Student: The target is a glutaredoxin domain-containing protein from Cytophagales, possibly a single domain of it. Its sequence is: MQKLKPLLYGTDWCPKTTGFRNYFQLMGISYEYFNVEKDPDAEQAVKDMNNGKIKFPMVVIGEKKLKNPSIQDLNIALNSYGLLTQEAE

The starting design is an 81-residue helical minibinder: MEKYLKEVIKQTRIIYRLIESKRFKRKFLIFVRNFMSEMIKNAKKRGSKKKQEEYMIEHLKDFLELLELIKNRALRLKANQ

Here is the predicted structure of the unmutated complex.
């Protein structure tokens, strides 16, 4: 069974977005990144999920929507979906 | 800005020594280098030197929080061996 792929919505200049992207890469987590400043469909998707408001970064894992989560909250969600098994590598 | 850079260097060394896997050590150093490189690249887009420094300070503070998480995970993994 293929593991869920986190969807990261953010901007290139946001330090937290950059940190999450690099963290996914460090931990070997396959993810998709959407730059909401360059992708109007991604911007609309964030608004749709967030009552018309834009909050960044936003991480979607399966049905769980993390609105500007702490890195600790992100890790809890990643662990709950079994995505952290490669960290000890 | 200098104090945050010094703290990032300090924490990077601590975490590097805590990591037991040589492959993960290398990945960790690449992770730090990539973050610093992207931060500097994006800071240059801010215009003034003052705005560049403010951008870098905020990013270094956020990065220190991320490093703390990585350090705590390394400590937990080591304790479980």
């Amino acid at each position: 069974m293929q593991k869920l792929k986190p969807l990261l919505y953010g901007t290139d200049w946001c330090p937290k977005t950059t940190g999450f992207r690099n963290y996914f890469q460090l931990m070997g987590i396959s993810y998709e990144y959407f730059n909401v400043e360059k992708d109007p469909d991604a911007e609309q998707a964030v608004k749709d999920m967030n009552n018309g408001k834009i909050k960044f970064p936003m991480v979607v894992i399966g049905e769980k929507k993390l609105k500007n989560p702490s890195i600790q909250d992100l890790n809890i969600a990643l662990n709950s979906y079994g995505l952290l098994t490669q960290e000890a590598e | 800005m200098e104090k945050y850079l010094k703290e990032v260097i300090k924490q990077t060394r601590i975490i590097y020594r805590l990591i037991e896997s040589k492959r993960f050590k290398r990945k960790f150093l690449i992770f730090v280098r990539n973050f610093m490189s992207e931060m500097i690249k994006n800071a240059k887009k801010r215009g003034s030197k003052k705005k560049q420094e403010e951008y870098m300070i905020e990013h270094l503070k956020d990065f220190l929080e991320l490093l703390e998480l990585i350090k705590n995970r390394a400590l937990r993994l080591k304790a479980n061996q």

What is the site like?

Tutor: It is mostly helical, running from target Pro15 through Tyr23 to Leu26 and Met27, with Ile71 and Asn75 alongside. It also takes in a loop bearing Asp12 and Trp13 and an acidic tail bearing Glu87 and Glu89. The binder faces it with its second and third helices. All the structures and effects on binding here are computed predictions, not laboratory measurements.

Student: The first trial is R73M, in the binder's third helix. How does it fare?

Tutor: It ranks about the same as the start, so it is not kept. Binder Arg73 forms a salt bridge with target Glu87, whereas methionine rests against target Met27. The new hydrophobic contact may offset the lost charge pair, as may a salt bridge that appears between binder Glu38 and target Arg21.

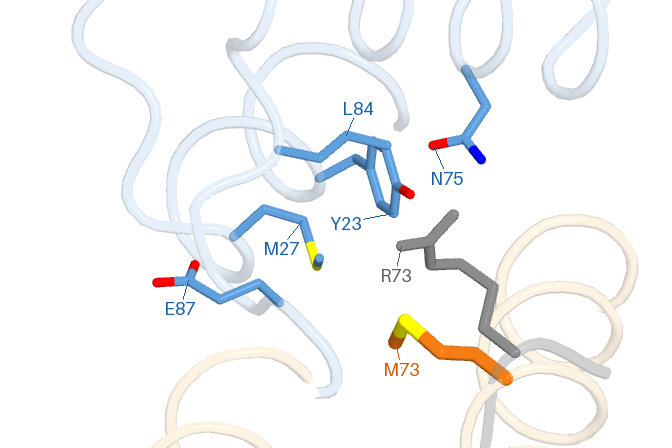
R73M near target Tyr23, Met27 and Glu87, with the old side chain in gray, the new one in orange and target residues in blue. Only one of the repeated predictions is pictured each time, with dashes for its possible hydrogen bonds; the discussion ignores those that don't recur across predictions.

Student: What about R23N, in the second helix?

Tutor: Predicted affinity is essentially unchanged, and the starting design stays. Binder Arg23 lies against target Glu89 and forms a salt bridge with it, while the shorter, neutral asparagine finds no lasting partner. Exposed charge pairs compete with water, which may be why this one seems dispensable.

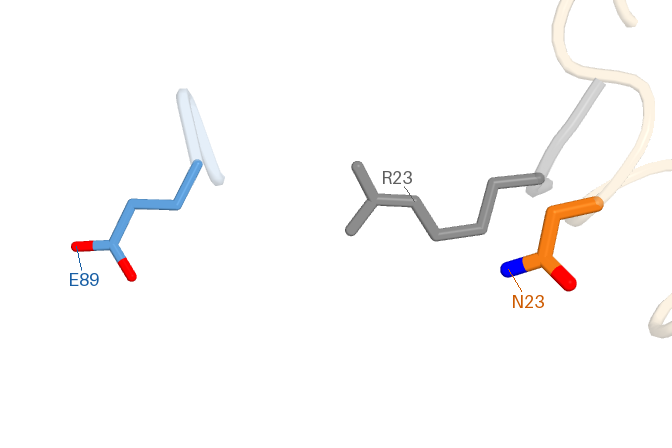
R23N beside target Glu89.

Student: What does N42W do, further along that helix?

Tutor: It brings a large predicted gain and is carried forward in the best design so far. Binder Asn42 only grazes target Asp12 and Trp13. Tryptophan packs against both and makes a hydrogen bond to the backbone of Asp12. Its broad ring system, which carries a hydrogen bond donor, probably covers loop surface that asparagine can hardly reach.

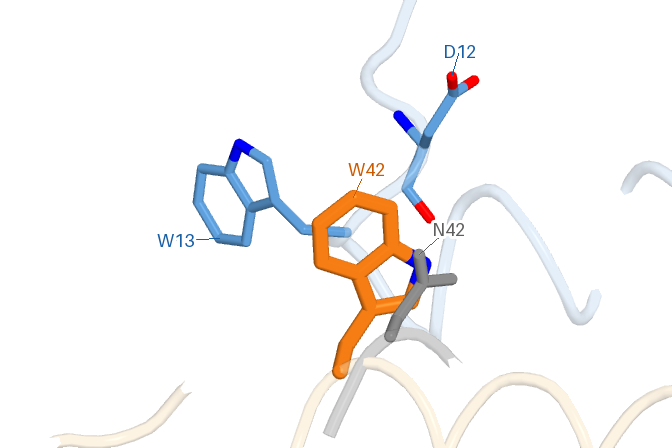
N42W beside target Asp12 and Trp13.

Student: With that in place, how does R73E compare?

Tutor: It ranks far worse and is dropped. In the best design so far, binder Arg73 leans on target Met27, and glutamate holds no steady contact. Since methionine is tolerated here in the starting design, losing the positive charge is an unlikely explanation by itself. More plausibly, a negative charge suits neither the hydrophobic Met27 nor the target's acidic tail.

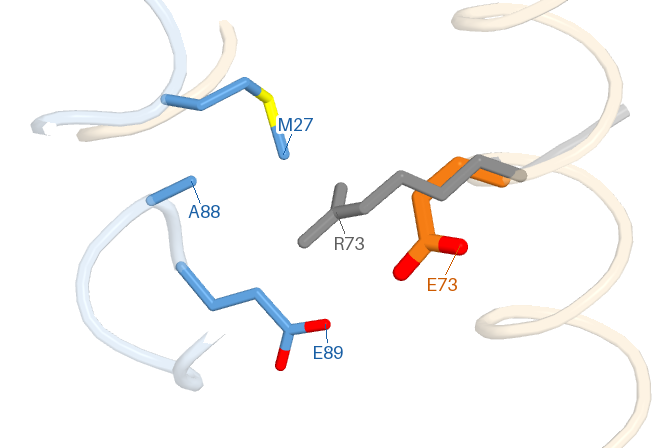
R73E with target Met27, Ala88 and Glu89.

Student: And Y55E, in the third helix?

Tutor: That substitution is predicted to impair binding, so binder Tyr55 stays. The tyrosine hydrogen bonds to the backbone of target Trp13 and sits against Pro15, and glutamate does neither. Binder Trp42 also loses its hold on target Asp12 and picks up Pro15, suggesting that the tyrosine helps seat this end of the interface.

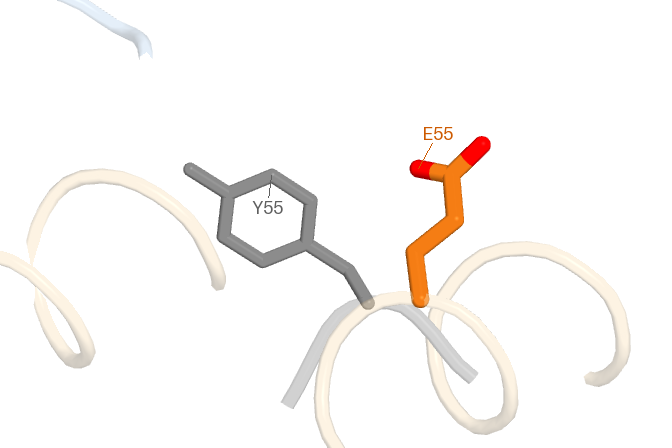
Y55E, with the old binder laid onto the new pose and no target residue near enough to draw.

Student: What happens with W42K?

Tutor: The predicted loss is large, and binder Trp42 is retained. The variant cannot be placed on the target with confidence, so its contacts cannot explain the result. Presumably a slender, charged lysine is a poor replacement for the ring that lies against target Asp12 and Trp13.

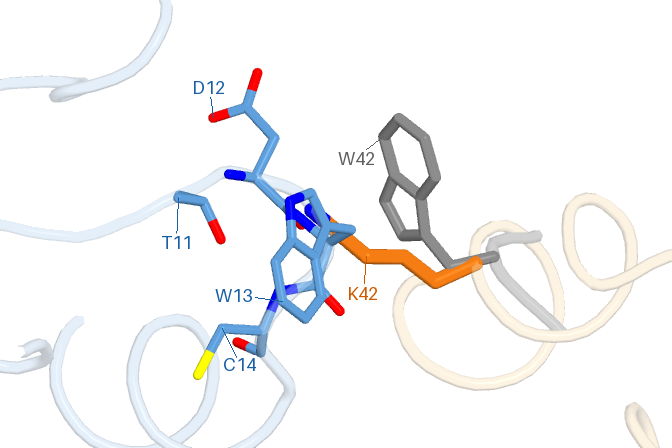
W42K laid onto the earlier design's pose, with target Thr11, Asp12, Trp13 and Cys14.

Student: How about F35M, in the second helix?

Tutor: It is predicted to improve binding greatly, and it joins N42W in the best design so far. Binder Phe35 touches target Pro15, while methionine lies along Thr18, Gly19 and Asn22. Glycine leaves a shallow hollow on a helix, and a flexible chain may settle there better than a rigid ring. Other contacts appear too, including a hydrogen bond from binder Asn34 to target Asn22 and packing of binder Glu58 against target Pro15.

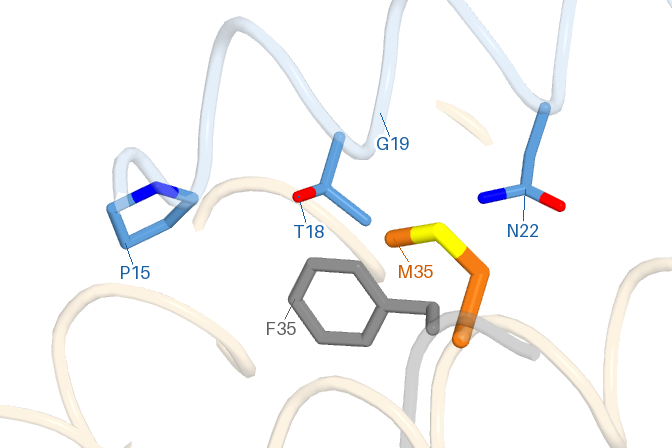
F35M with target Pro15, Thr18, Gly19 and Asn22.

Student: What comes of L77F, near the end of the third helix?

Tutor: The ranking hardly moves, so the leucine stays. Binder Leu77 rests on target Glu89, whereas phenylalanine just brushes Gln86 and Glu87. This polar tail seems to offer no pocket that would reward a larger hydrophobic group.

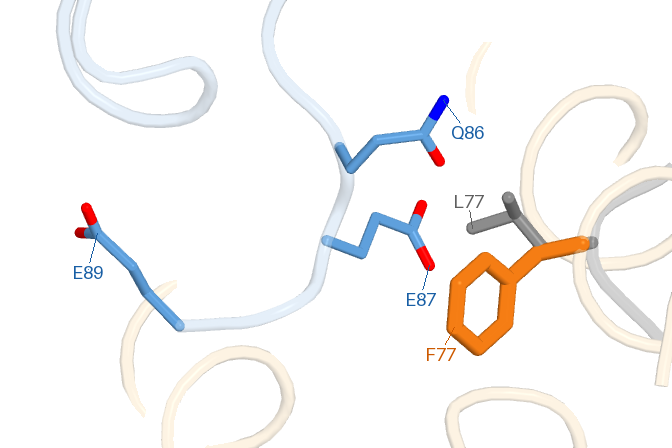
L77F near target Gln86, Glu87 and Glu89.

Student: Where does M35V rank?

Tutor: Far worse than the best design so far, which keeps binder Met35. Valine still touches target Asn22 but gives up Thr18 and Gly19. The contacts of binder Glu58 with target Pro15 and binder Asp62 with target Lys16 also go. Phenylalanine, methionine and valine are all hydrophobic, so the preference here probably reflects reach and shape.

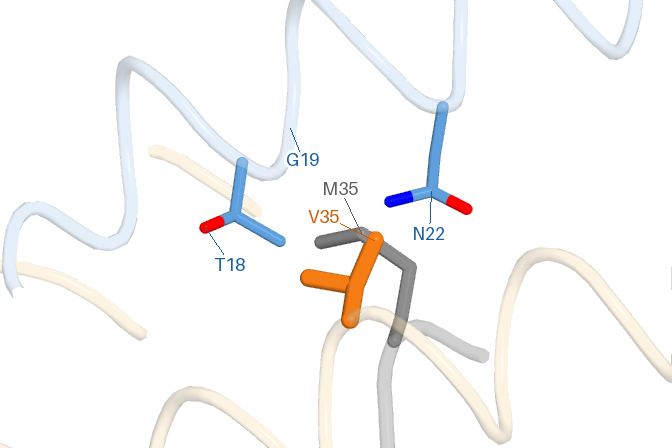
M35V facing target Thr18, Gly19 and Asn22.

Student: And L66V, in the middle of the third helix?

Tutor: It is predicted to destabilize the complex severely and is left behind. Binder Leu66 spans target Gly19, Tyr23 and Ile71, and the shorter valine no longer reaches Gly19. Contacts shift elsewhere as well: binder Met35 leaves target Thr18, and binder Asn34 loses its hydrogen bond to target Asn22. Shortening this central side chain may disturb how both binder helices sit.

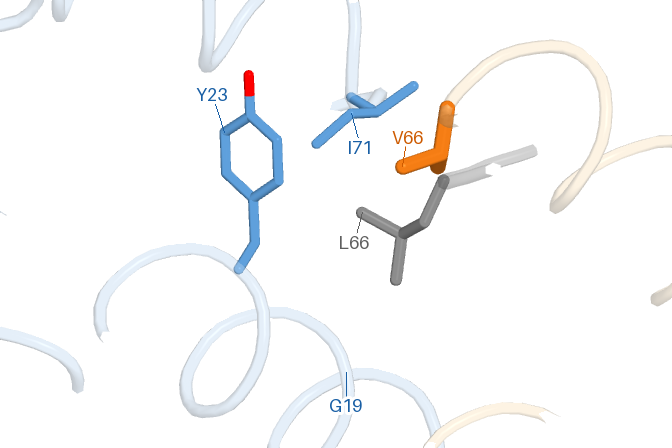
L66V with target Gly19, Tyr23 and Ile71.

Student: What is the result for W42Q?

Tutor: Predicted affinity is much lower, so binder Trp42 remains. Glutamine keeps contact with target Trp13 but loses both the packing and the backbone hydrogen bond at Asp12. The hydrogen bonds from binder Asn34 and Asp62 to the target disappear too. Glutamine can donate a hydrogen bond, but that ability is apparently not enough without the size and shape of the ring.

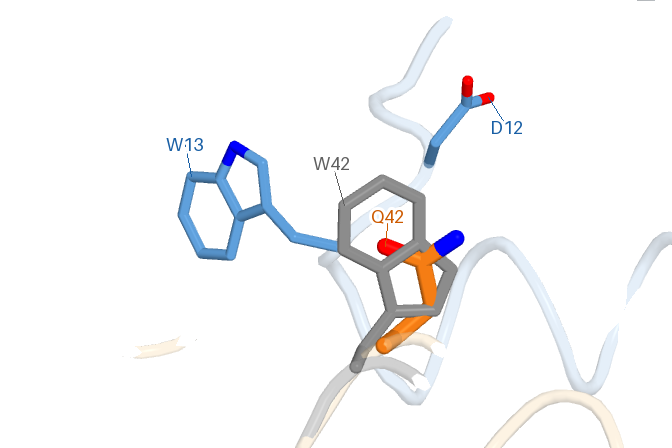
W42Q next to target Asp12 and Trp13.

Student: How does D62A, in the third helix, turn out?

Tutor: There is no clear predicted gain or loss, and it is not adopted. Binder Asp62 hydrogen bonds to the backbone of target Lys16, while alanine only skims Pro15. The bond may do little more than repay the cost of taking water away from aspartate. This also suggests that its loss alone does not explain the M35V and W42Q results.

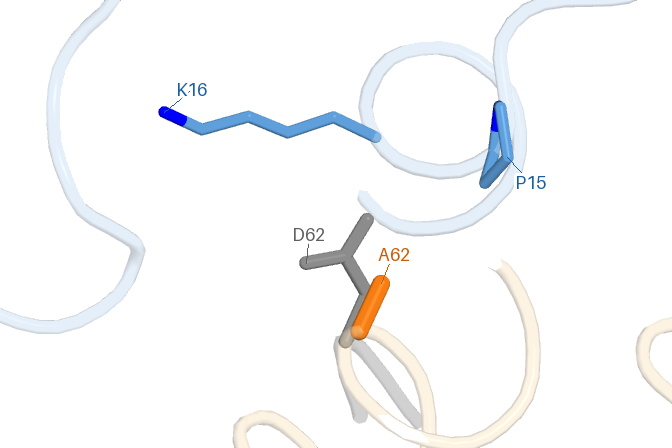
D62A near target Pro15 and Lys16.

Student: What about S21K, in the loop before the second helix?

Tutor: It ranks level with the best design so far, which is unchanged. Binder Ser21 already touches target Glu89, and lysine keeps that contact and adds a salt bridge. As with R23N, a charge pair at the target's probably mobile chain end seems to count for little.

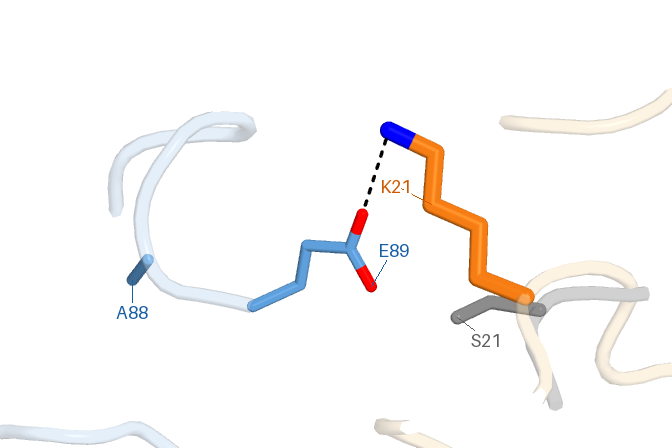
S21K beside target Ala88 and Glu89.

Student: What does L69V do in the third helix?

Tutor: Predicted binding is about the same, and the leucine is kept. Binder Leu69 meets target Tyr23, Ile71 and Asn75. Valine lets go of Asn75 but holds the others, and binder Ile70 gains contact with target Tyr23. Unlike position 66, this position tolerates shortening, perhaps because the contact it loses is more peripheral.

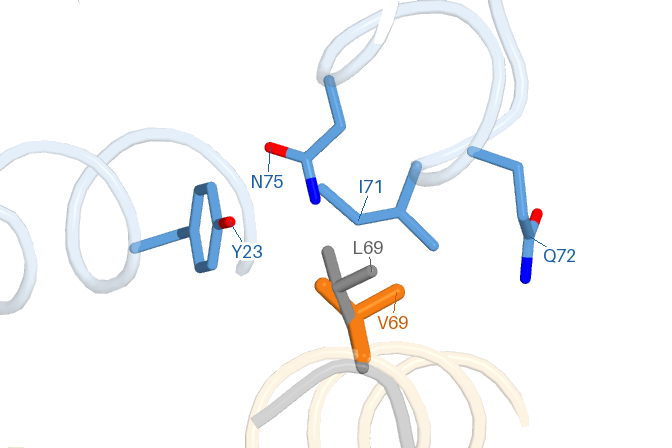
L69V with target Tyr23, Ile71, Gln72 and Asn75.

Student: How does W42E compare?

Tutor: It is a predicted loss and is not carried forward. Glutamate makes no persistent contact where binder Trp42 engages target Asp12 and Trp13, and the binder takes a different pose. Repulsion from Asp12 could contribute, but the missing ring is what the lysine, glutamine and glutamate variants have in common.

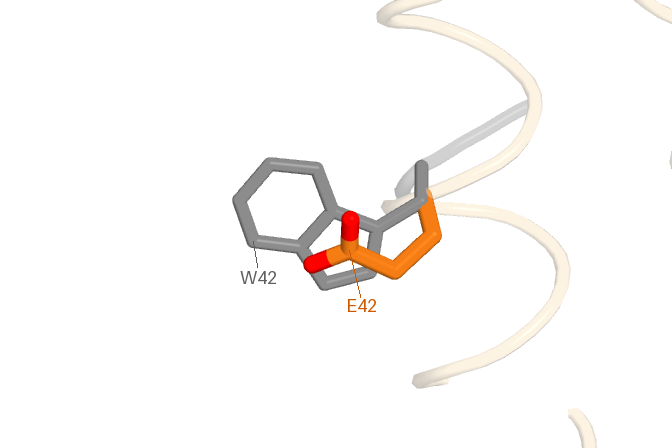
W42E, with the old binder superimposed on the new pose and no target residue close enough to show.

Student: And the trial with S21T?

Tutor: It leaves predicted affinity much as it is, so binder Ser21 stays. Serine sits against target Glu89, and threonine scarcely reaches it. With serine, lysine and threonine ranking alike, this loop position appears to contribute little.

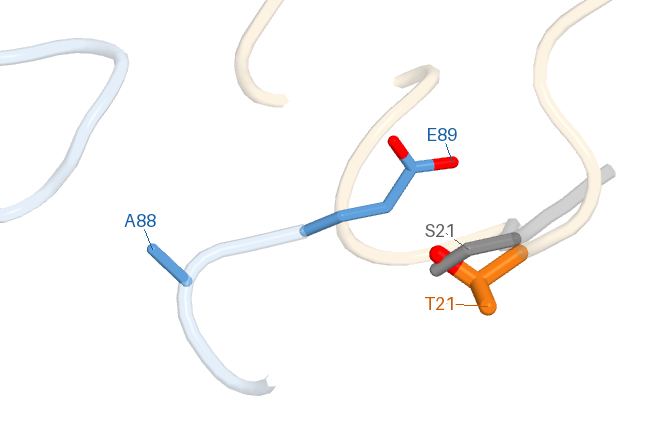
S21T near target Ala88 and Glu89.

Student: What happens with L77V?

Tutor: It is predicted neither to stabilize nor to destabilize the complex appreciably, and it is set aside. Valine trades the contact of binder Leu77 with target Glu89 for a faint touch on Gln86. Both a larger and a smaller side chain are tolerated, as one might expect at the rim of an interface.

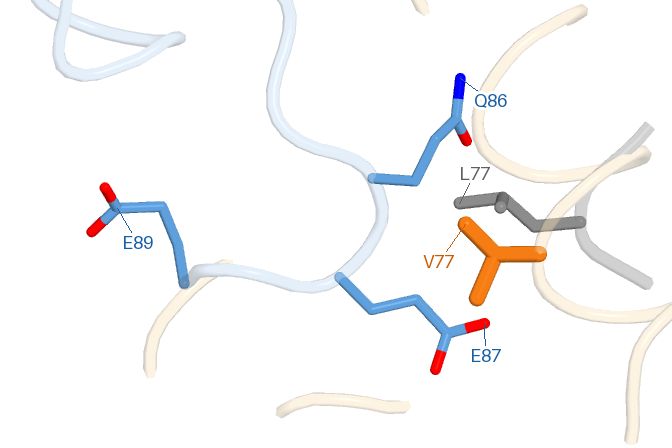
L77V with target Gln86, Glu87 and Glu89.

Student: How does E58V, in the third helix, fare?

Tutor: It ranks about the same, and binder Glu58 is retained. Glutamate and valine both lie against target Pro15. That contact probably uses the carbon atoms of the side chain and has little need of the charge.

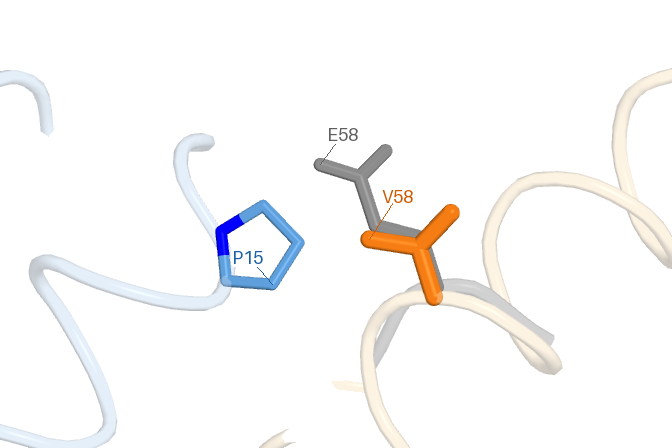
E58V beside target Pro15.

Student: Which design comes out best overall?

Tutor: The one carrying N42W and F35M, which ranks far better than the start and has a confidently predicted interface. Its sequence is: MEKYLKEVIKQTRIIYRLIESKRFKRKFLIFVRNMMSEMIKWAKKRGSKKKQEEYMIEHLKDFLELLELIKNRALRLKANQ

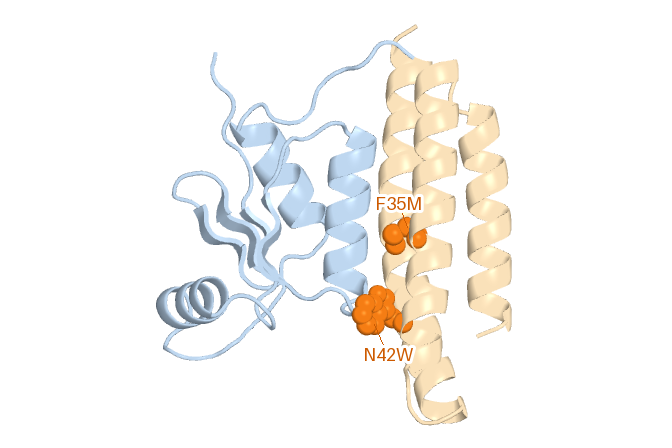
The whole final complex, with the target in pale blue, the binder in pale orange and the side chains that differ from the start as orange spheres.

Student: So what does this target want from a binder?

Tutor: The predictions favor close shape matching along the target's surface from Asp12 to Tyr23. On the binder's second helix, that means tryptophan at 42 to cover target Asp12 and Trp13 and bond to the loop backbone, and a long, flexible methionine at 35 to lie over target Thr18, Gly19 and Asn22. On the third helix, they favor tyrosine at 55 for target Trp13 and Pro15, and leucine at 66 to span target Gly19, Tyr23 and Ile71. Binder Phe24, Phe31 and Ile70 also gather around target Leu26, though no trial tests them.

Binder positions 21, 23, 58, 62, 69 and 77 tolerate the substitutions tried, and adding or removing a salt bridge to the target's tail makes little predicted difference. What the predictions advise against is shortening binder positions 35 or 66 to valine, exchanging the aromatic rings at 42 or 55 for smaller polar or charged groups, and placing a negative charge at 73, near the target's acidic tail.